User: How does this starting minibinder sit on its target, a bacterial DUF2237 domain-containing protein?

Target: MADRNVLGGPLDPCGTEPLTGFYRDGCCSTGPQDLGRHTICGVVTAEFLAHQRSIGNDLSTPMPAYRFPGLVPGDRWCVTALNWLRAHEDGHACPVVLASTHEATLESVPLEVLRQYAVDVPDDLTDL

Starting design: QPFPNMTKEEQKEFLKKKMRQQLEYFYKKAGLSDKEIDEIIDKLAEEHVKNMKPDQAPLYVFLLK

Backbone model:
């Protein structure tokens, strides 16, 4: 069964350069072992990376033993839903790709919030 | 092997630290006491160590990445 995105469609890949996803398969899929809920396909910015570092989540330093390449602005990465939400609350959230963001994100982050940062669906019929 | 010399109890304590880093902020905002947070984190870490496969241990260490 294919996973679904937050729009109700099939989950698109997020990115492969760097190779992202909790399972390092390029997709923001999740499962019982994914405690962080790596379900948001983010387009990381310098501002987001600096914020994440400030709260103890260094996303810039490579950690090869854990298949984490270190991120630079512009990279697509399956970021953890609660750390992204904290960035939103602090005014530093990065853009997101809704088609590549897993529906499980809605357990923590409302679609209305995610839509504010969408790069792939900037204005759908929900604004009518 | 990120866990070559760790017992399950040591793995649990490591996971509790990582889970707390992510979850404590939100649990405190929800009004949970330190005791309630400790109990929830303890149960979550226990369940995950119990179900952890050896080849998935590296992914568990970087729950926030």

Expert: The predictions cannot place this 65-residue binder reliably. All structures and binding changes here are computed, and none is confirmed by measurement. Each trial edits the best binder so far, called the parent.

User: What comes of proline 2 to methionine, tyrosine 25 to phenylalanine and lysine 29 to asparagine?

Expert: The trio underperforms in silico and is dropped. Neither design has a dependable pose, so contacts cannot say why.

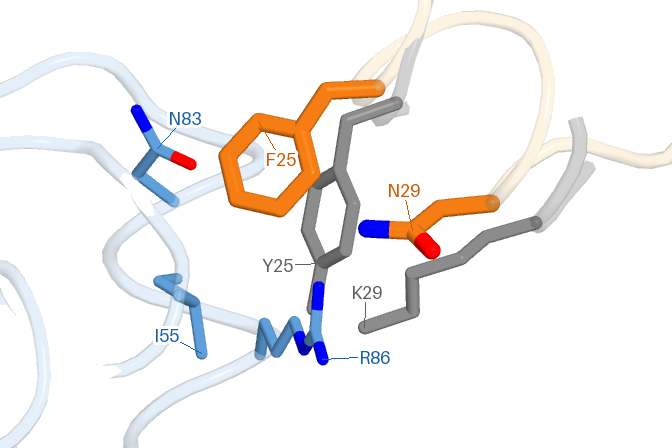
Tyrosine 25 to phenylalanine and lysine 29 to asparagine near target Ile55, Asn83 and Arg86, with the old binder overlaid on the new pose (old side chains gray, new orange, target blue). In every panel, a dashed line is a polar contact in that particular model; the text follows the consensus of the predictions, so the two can differ.

User: And histidine 48 to threonine with proline 58 to serine?

Expert: They are about neutral by the score, so the parent stays. These edits, in the second and third helices, leave the placement uncertain.

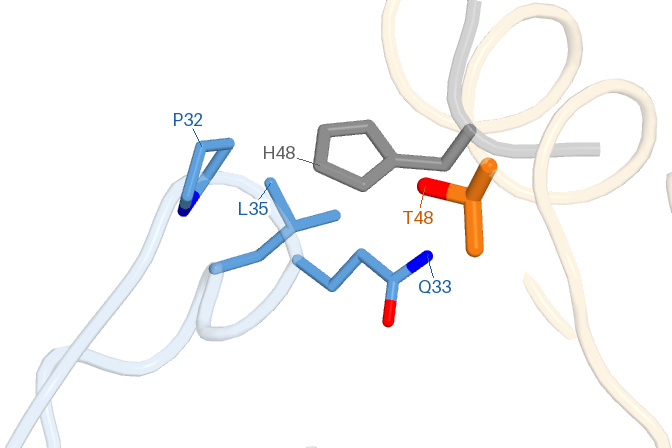
Histidine 48 to threonine near target Pro32, Gln33 and Leu35.

User: Glutamine 56 to serine?

Expert: Predicted binding is essentially unchanged. This loop edit settles no pose and is not kept.

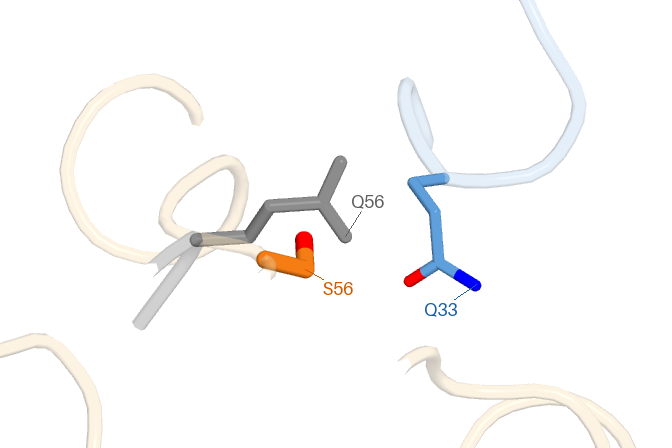
Glutamine 56 to serine near target Gln33.

User: Methionine 19 to leucine, aspartate 55 to glycine and phenylalanine 62 to methionine?

Expert: The calculation rates them about level with the parent, which stays. The binder still lacks a clear seat.

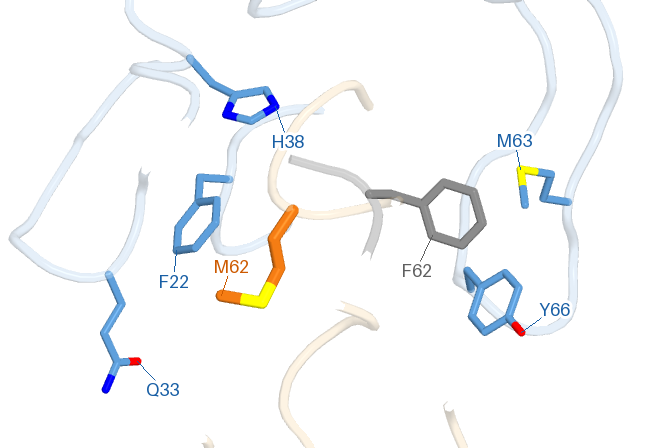
Phenylalanine 62 to methionine near target Phe22, Met63 and Tyr66.

User: Leucine 59 to tyrosine with lysine 65 to asparagine?

Expert: This design is predicted to bind far more tightly and becomes the parent. A credible pose emerges, with Tyr59 in the third helix against target Phe22 and Tyr23. The binder's terminal Asn65 hydrogen-bonds to the target's Asp58 backbone, touches its Leu59 and Phe68, and uses its own backbone to bond to target Trp77. Aromatic packing and a compact polar end may both help, but this trial cannot separate them.

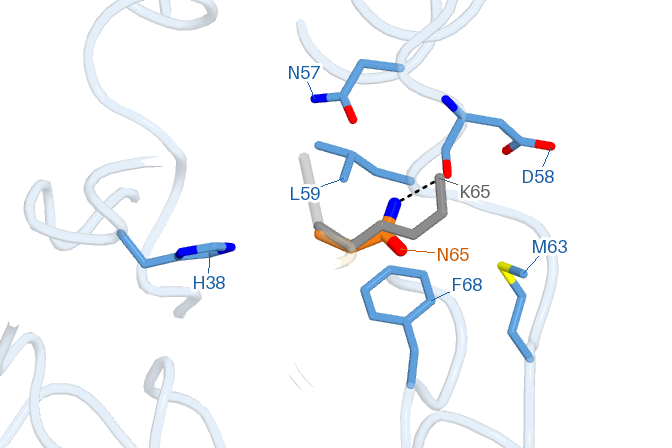
Lysine 65 to asparagine near target Asp58, Leu59 and Phe68.

User: What about glutamine 56 to serine on this parent?

Expert: It outperforms the parent in silico and is kept. Gln56 only grazes target Pro32 and Gln33, and Ser56 makes no lasting contact, so the contacts leave the gain unexplained.

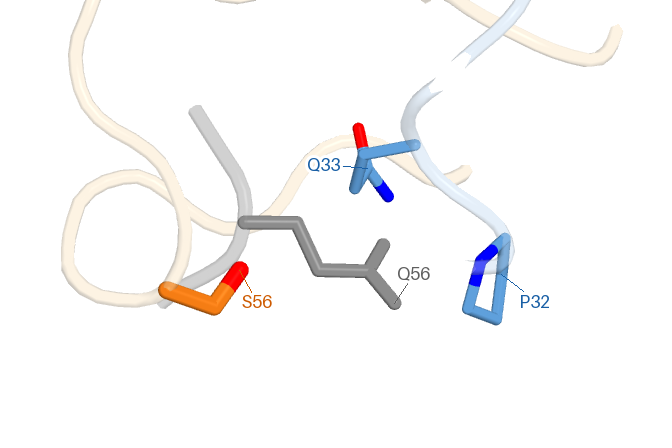
Glutamine 56 to serine near target Pro32 and Gln33.

User: Phenylalanine 26 to isoleucine, tyrosine 59 to glutamate and valine 61 to tyrosine?

Expert: They are strongly disfavored by the calculation, and the pose becomes unreliable. In the parent's first helix, Phe26 rests on target Leu82, Leu85 and Arg86, while Tyr59 now has no stable contact, and neither does Val61. Isoleucine may cover that largely nonpolar patch poorly, though any of the edits could be responsible.

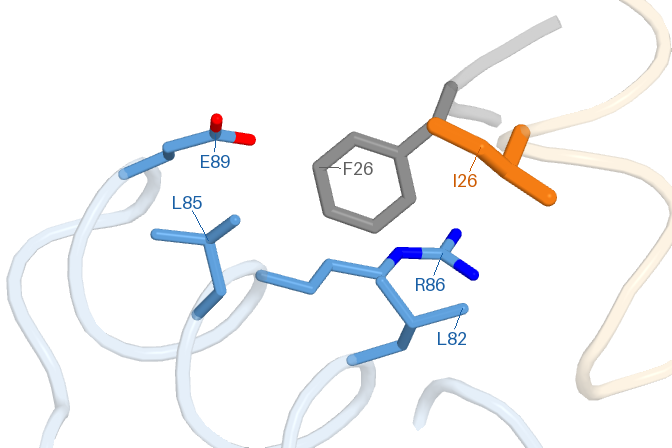
Phenylalanine 26 to isoleucine near target Leu82, Leu85 and Arg86.

User: Proline 58 to asparagine, valine 61 to isoleucine and leucine 64 to glutamine?

Expert: Together they are predicted to improve binding, and all carry forward. Leu64, in the binder's tail, merely brushes target His38 and Thr80. Gln64 hydrogen-bonds to the backbone of target Gln33 and Leu35, lies against Leu35, and bonds through its own backbone to His38. Binder Phe62 also gains contact with target Tyr66. An amide plausibly suits exposed backbone, but positions 58 and 61 may contribute despite making no consistent contact before or after.

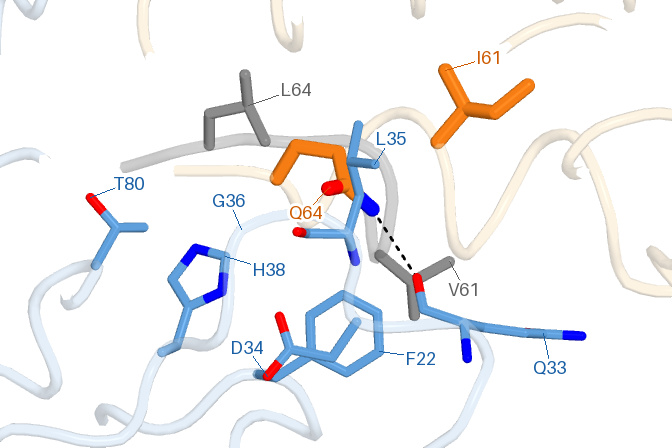
Leucine 64 to glutamine and valine 61 to isoleucine, with target Gln33, Leu35 and His38.

User: Phenylalanine 3 to glutamine with lysine 29 to arginine?

Expert: The pair is inferior by the score. Arg29 preserves the salt bridge to target Glu89, but binder Tyr25 loses its hydrogen bond to that residue. Gln3 also gives up the ring's packing against target Ala65 and Arg67. Either loss could matter.

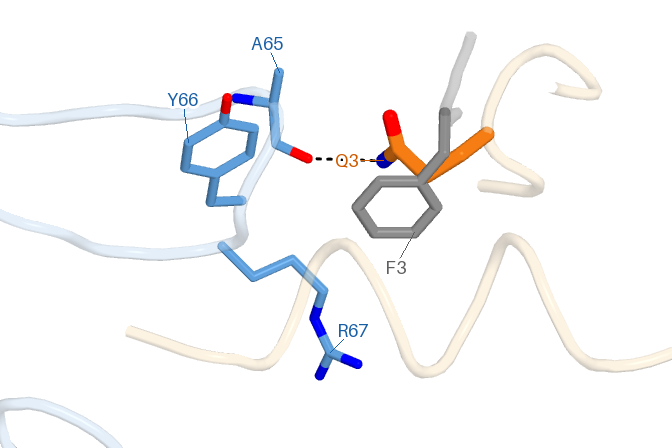
Phenylalanine 3 to glutamine near target Ala65, Tyr66 and Arg67.

User: Tyrosine 25 to leucine?

Expert: It is predicted to impair binding severely, leaving no trustworthy pose. Tyr25 lies against target Arg86 and hydrogen-bonds to Glu89. Leucine has neither the flat ring nor the hydroxyl, which probably removes an anchor for the first helix.

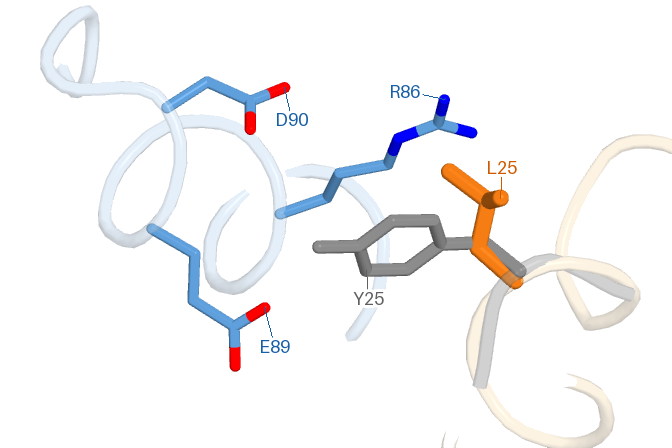
Tyrosine 25 to leucine, overlaid on the parent's pose, near target Arg86, Glu89 and Asp90.

User: Glutamine 21 to phenylalanine with glutamine 64 to tyrosine?

Expert: This variant underperforms by a wide margin in silico. Phe21 still touches target Gly56 and Asn57 but loses glutamine's hydrogen bonds to target Asn83 and the Ile55 backbone. Tyr64 trades its predecessor's hydrogen bonds for packing against target Met63 and Tyr66. Added bulk seems a poor substitute for these polar links.

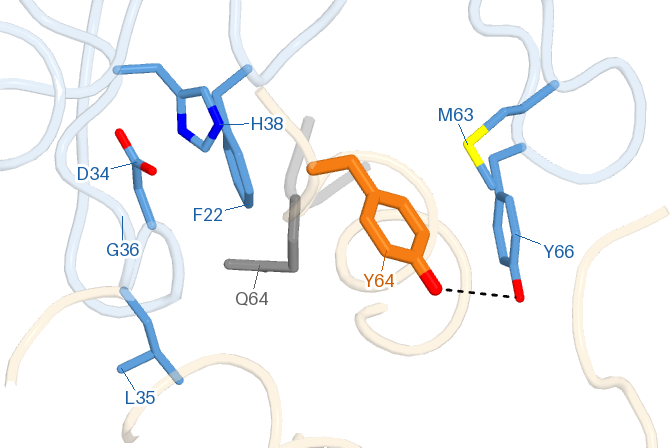
Glutamine 64 to tyrosine near target Leu35, His38, Met63 and Tyr66.

User: Asparagine 65 to lysine?

Expert: The reversion is predicted to bind much more weakly. In this parent, Asn65 touches target Phe68 and bonds through its backbone to target His38. Lys65 keeps the first contact but exchanges the second for a bond to the target's Asp58 backbone. The longer, charged side chain may pull the tail out of position.

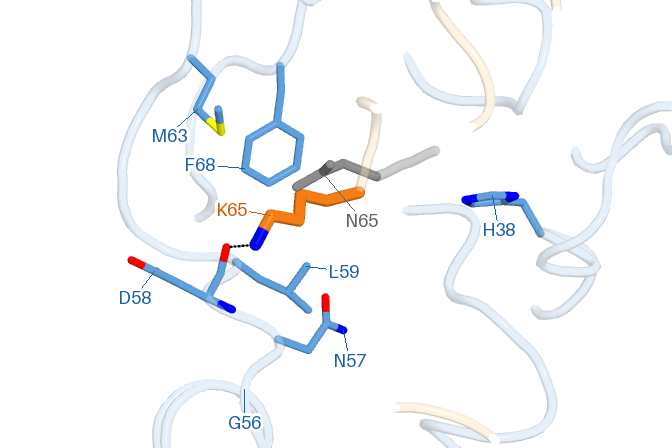
Asparagine 65 to lysine near target His38, Asp58 and Phe68.

User: Glutamine 64 to phenylalanine?

Expert: The calculation disfavors it. The ring rests on target Leu35 and Gly36, but the hydrogen bonds to Gln33, Leu35 and His38 vanish, and binder Tyr60 leaves target Gln33. New contacts from binder Pro2 to target Ala65 and binder His48 to target Gln33 apparently fail to compensate.

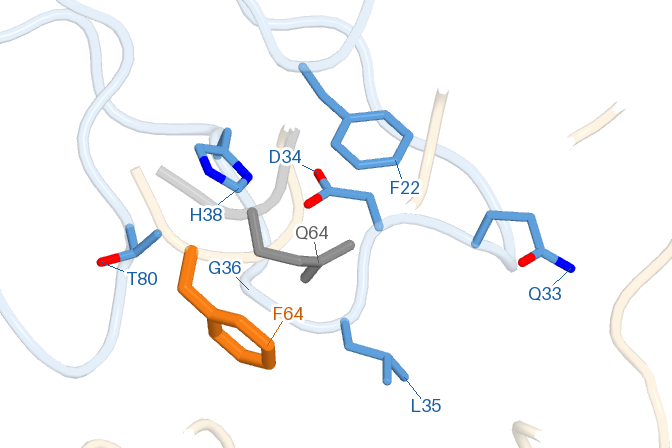
Glutamine 64 to phenylalanine near target Gln33, Leu35, Gly36 and His38.

User: Glutamine 21 to phenylalanine, glutamate 47 to lysine and aspartate 55 to glutamate?

Expert: The result is far inferior by the score. Phe21 again forfeits the hydrogen bonds to target Ile55 and Asn83. Binder positions 47 and 55 have no persistent target contact in either form, making Phe21 the likeliest cause, though it is not isolated.

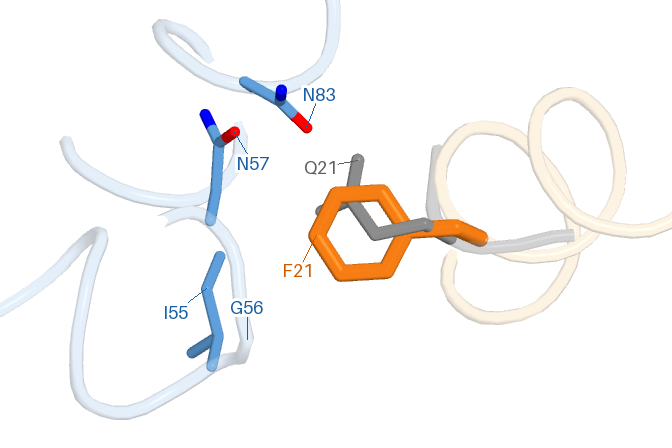
Glutamine 21 to phenylalanine near target Ile55, Gly56, Asn57 and Asn83.

User: Isoleucine 61 to valine with asparagine 65 to lysine?

Expert: They are predicted to impair binding greatly. The pose becomes uncertain, so the links that Asn65 makes to target His38 and Phe68 have no clear replacement. Lys65 is very costly alone and could explain much of this.

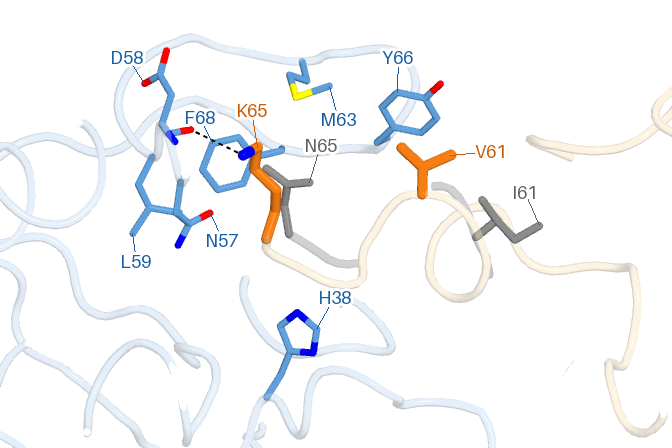
Asparagine 65 to lysine and isoleucine 61 to valine, with target His38, Tyr66 and Phe68.

User: Phenylalanine 26 to tyrosine with glutamine 64 to tyrosine?

Expert: The pair underperforms in silico. Tyr26 retains the ring's packing and adds hydrogen bonds to target Glu89 and the Arg86 backbone. However, binder Tyr25 loses its bond to Glu89, and Tyr64 abandons glutamine's network, only skimming target Asn57. The losses may outweigh the gains, and the effect of Tyr26 alone is unknown.

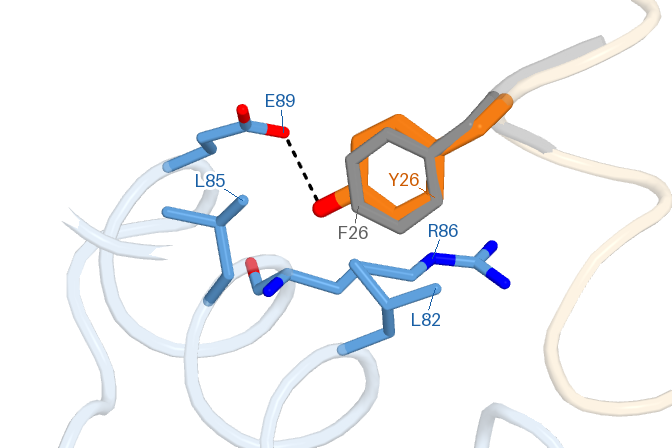
Phenylalanine 26 to tyrosine near target Leu82, Leu85, Arg86 and Glu89.

User: Isoleucine 61 to valine by itself?

Expert: It is predicted to bind more weakly. Neither side chain holds a target contact, but binder Tyr60 loses target Gln33 while binder Phe62 gains target Phe22. Isoleucine's extra carbon may act indirectly, by positioning the third helix.

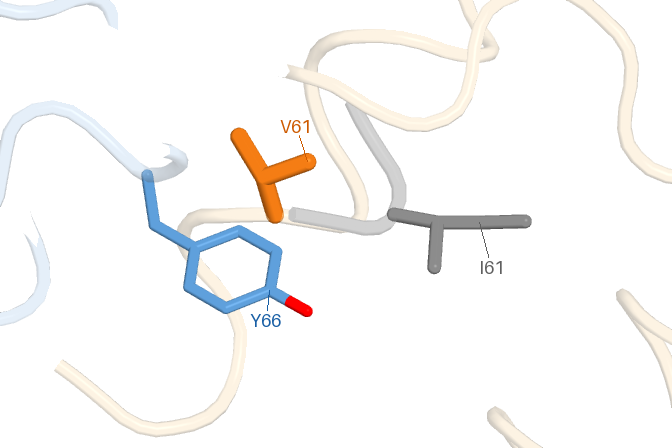
Isoleucine 61 to valine, with target Tyr66.

User: Which design is best overall?

Expert: The current parent, which is far superior to the start by the score and has a confidently predicted interface. It carries Ser56, Asn58, Tyr59, Ile61, Gln64 and Asn65.

Final design: QPFPNMTKEEQKEFLKKKMRQQLEYFYKKAGLSDKEIDEIIDKLAEEHVKNMKPDSANYYIFLQN

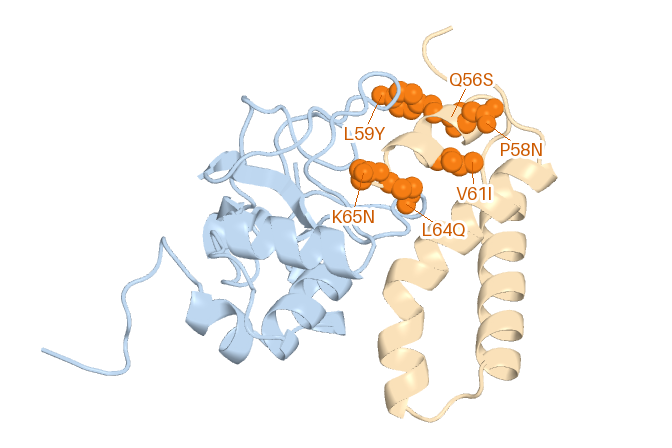
The final complex, with the target pale blue, the binder pale orange and side chains that differ from the start as orange spheres.

User: What does this target want from a binder?

Expert: On the binder's first helix, the predictions favor an amide at 21 for target Ile55 and Asn83, tyrosine at 25 for Arg86 and Glu89, an aromatic ring at 26 for Leu82 and Leu85, and a positive charge at 29 for Glu89. Only Tyr25 among these is tested alone.

In the tail, they favor Gln64 and Asn65, neutral polar residues that engage the target loop from Gln33 to His38, with Ile61 apparently giving indirect support. Around these, binder Phe3, Leu15, Met19, His48, Tyr60, Phe62 and Leu63 supply mostly hydrophobic packing, and Tyr59 hydrogen-bonds to target Arg67.

The predictions disfavor leucine at 25, valine at 61, lysine at 65, and designs that replace the hydrogen-bonding glutamines at 21 or 64 with aromatic rings.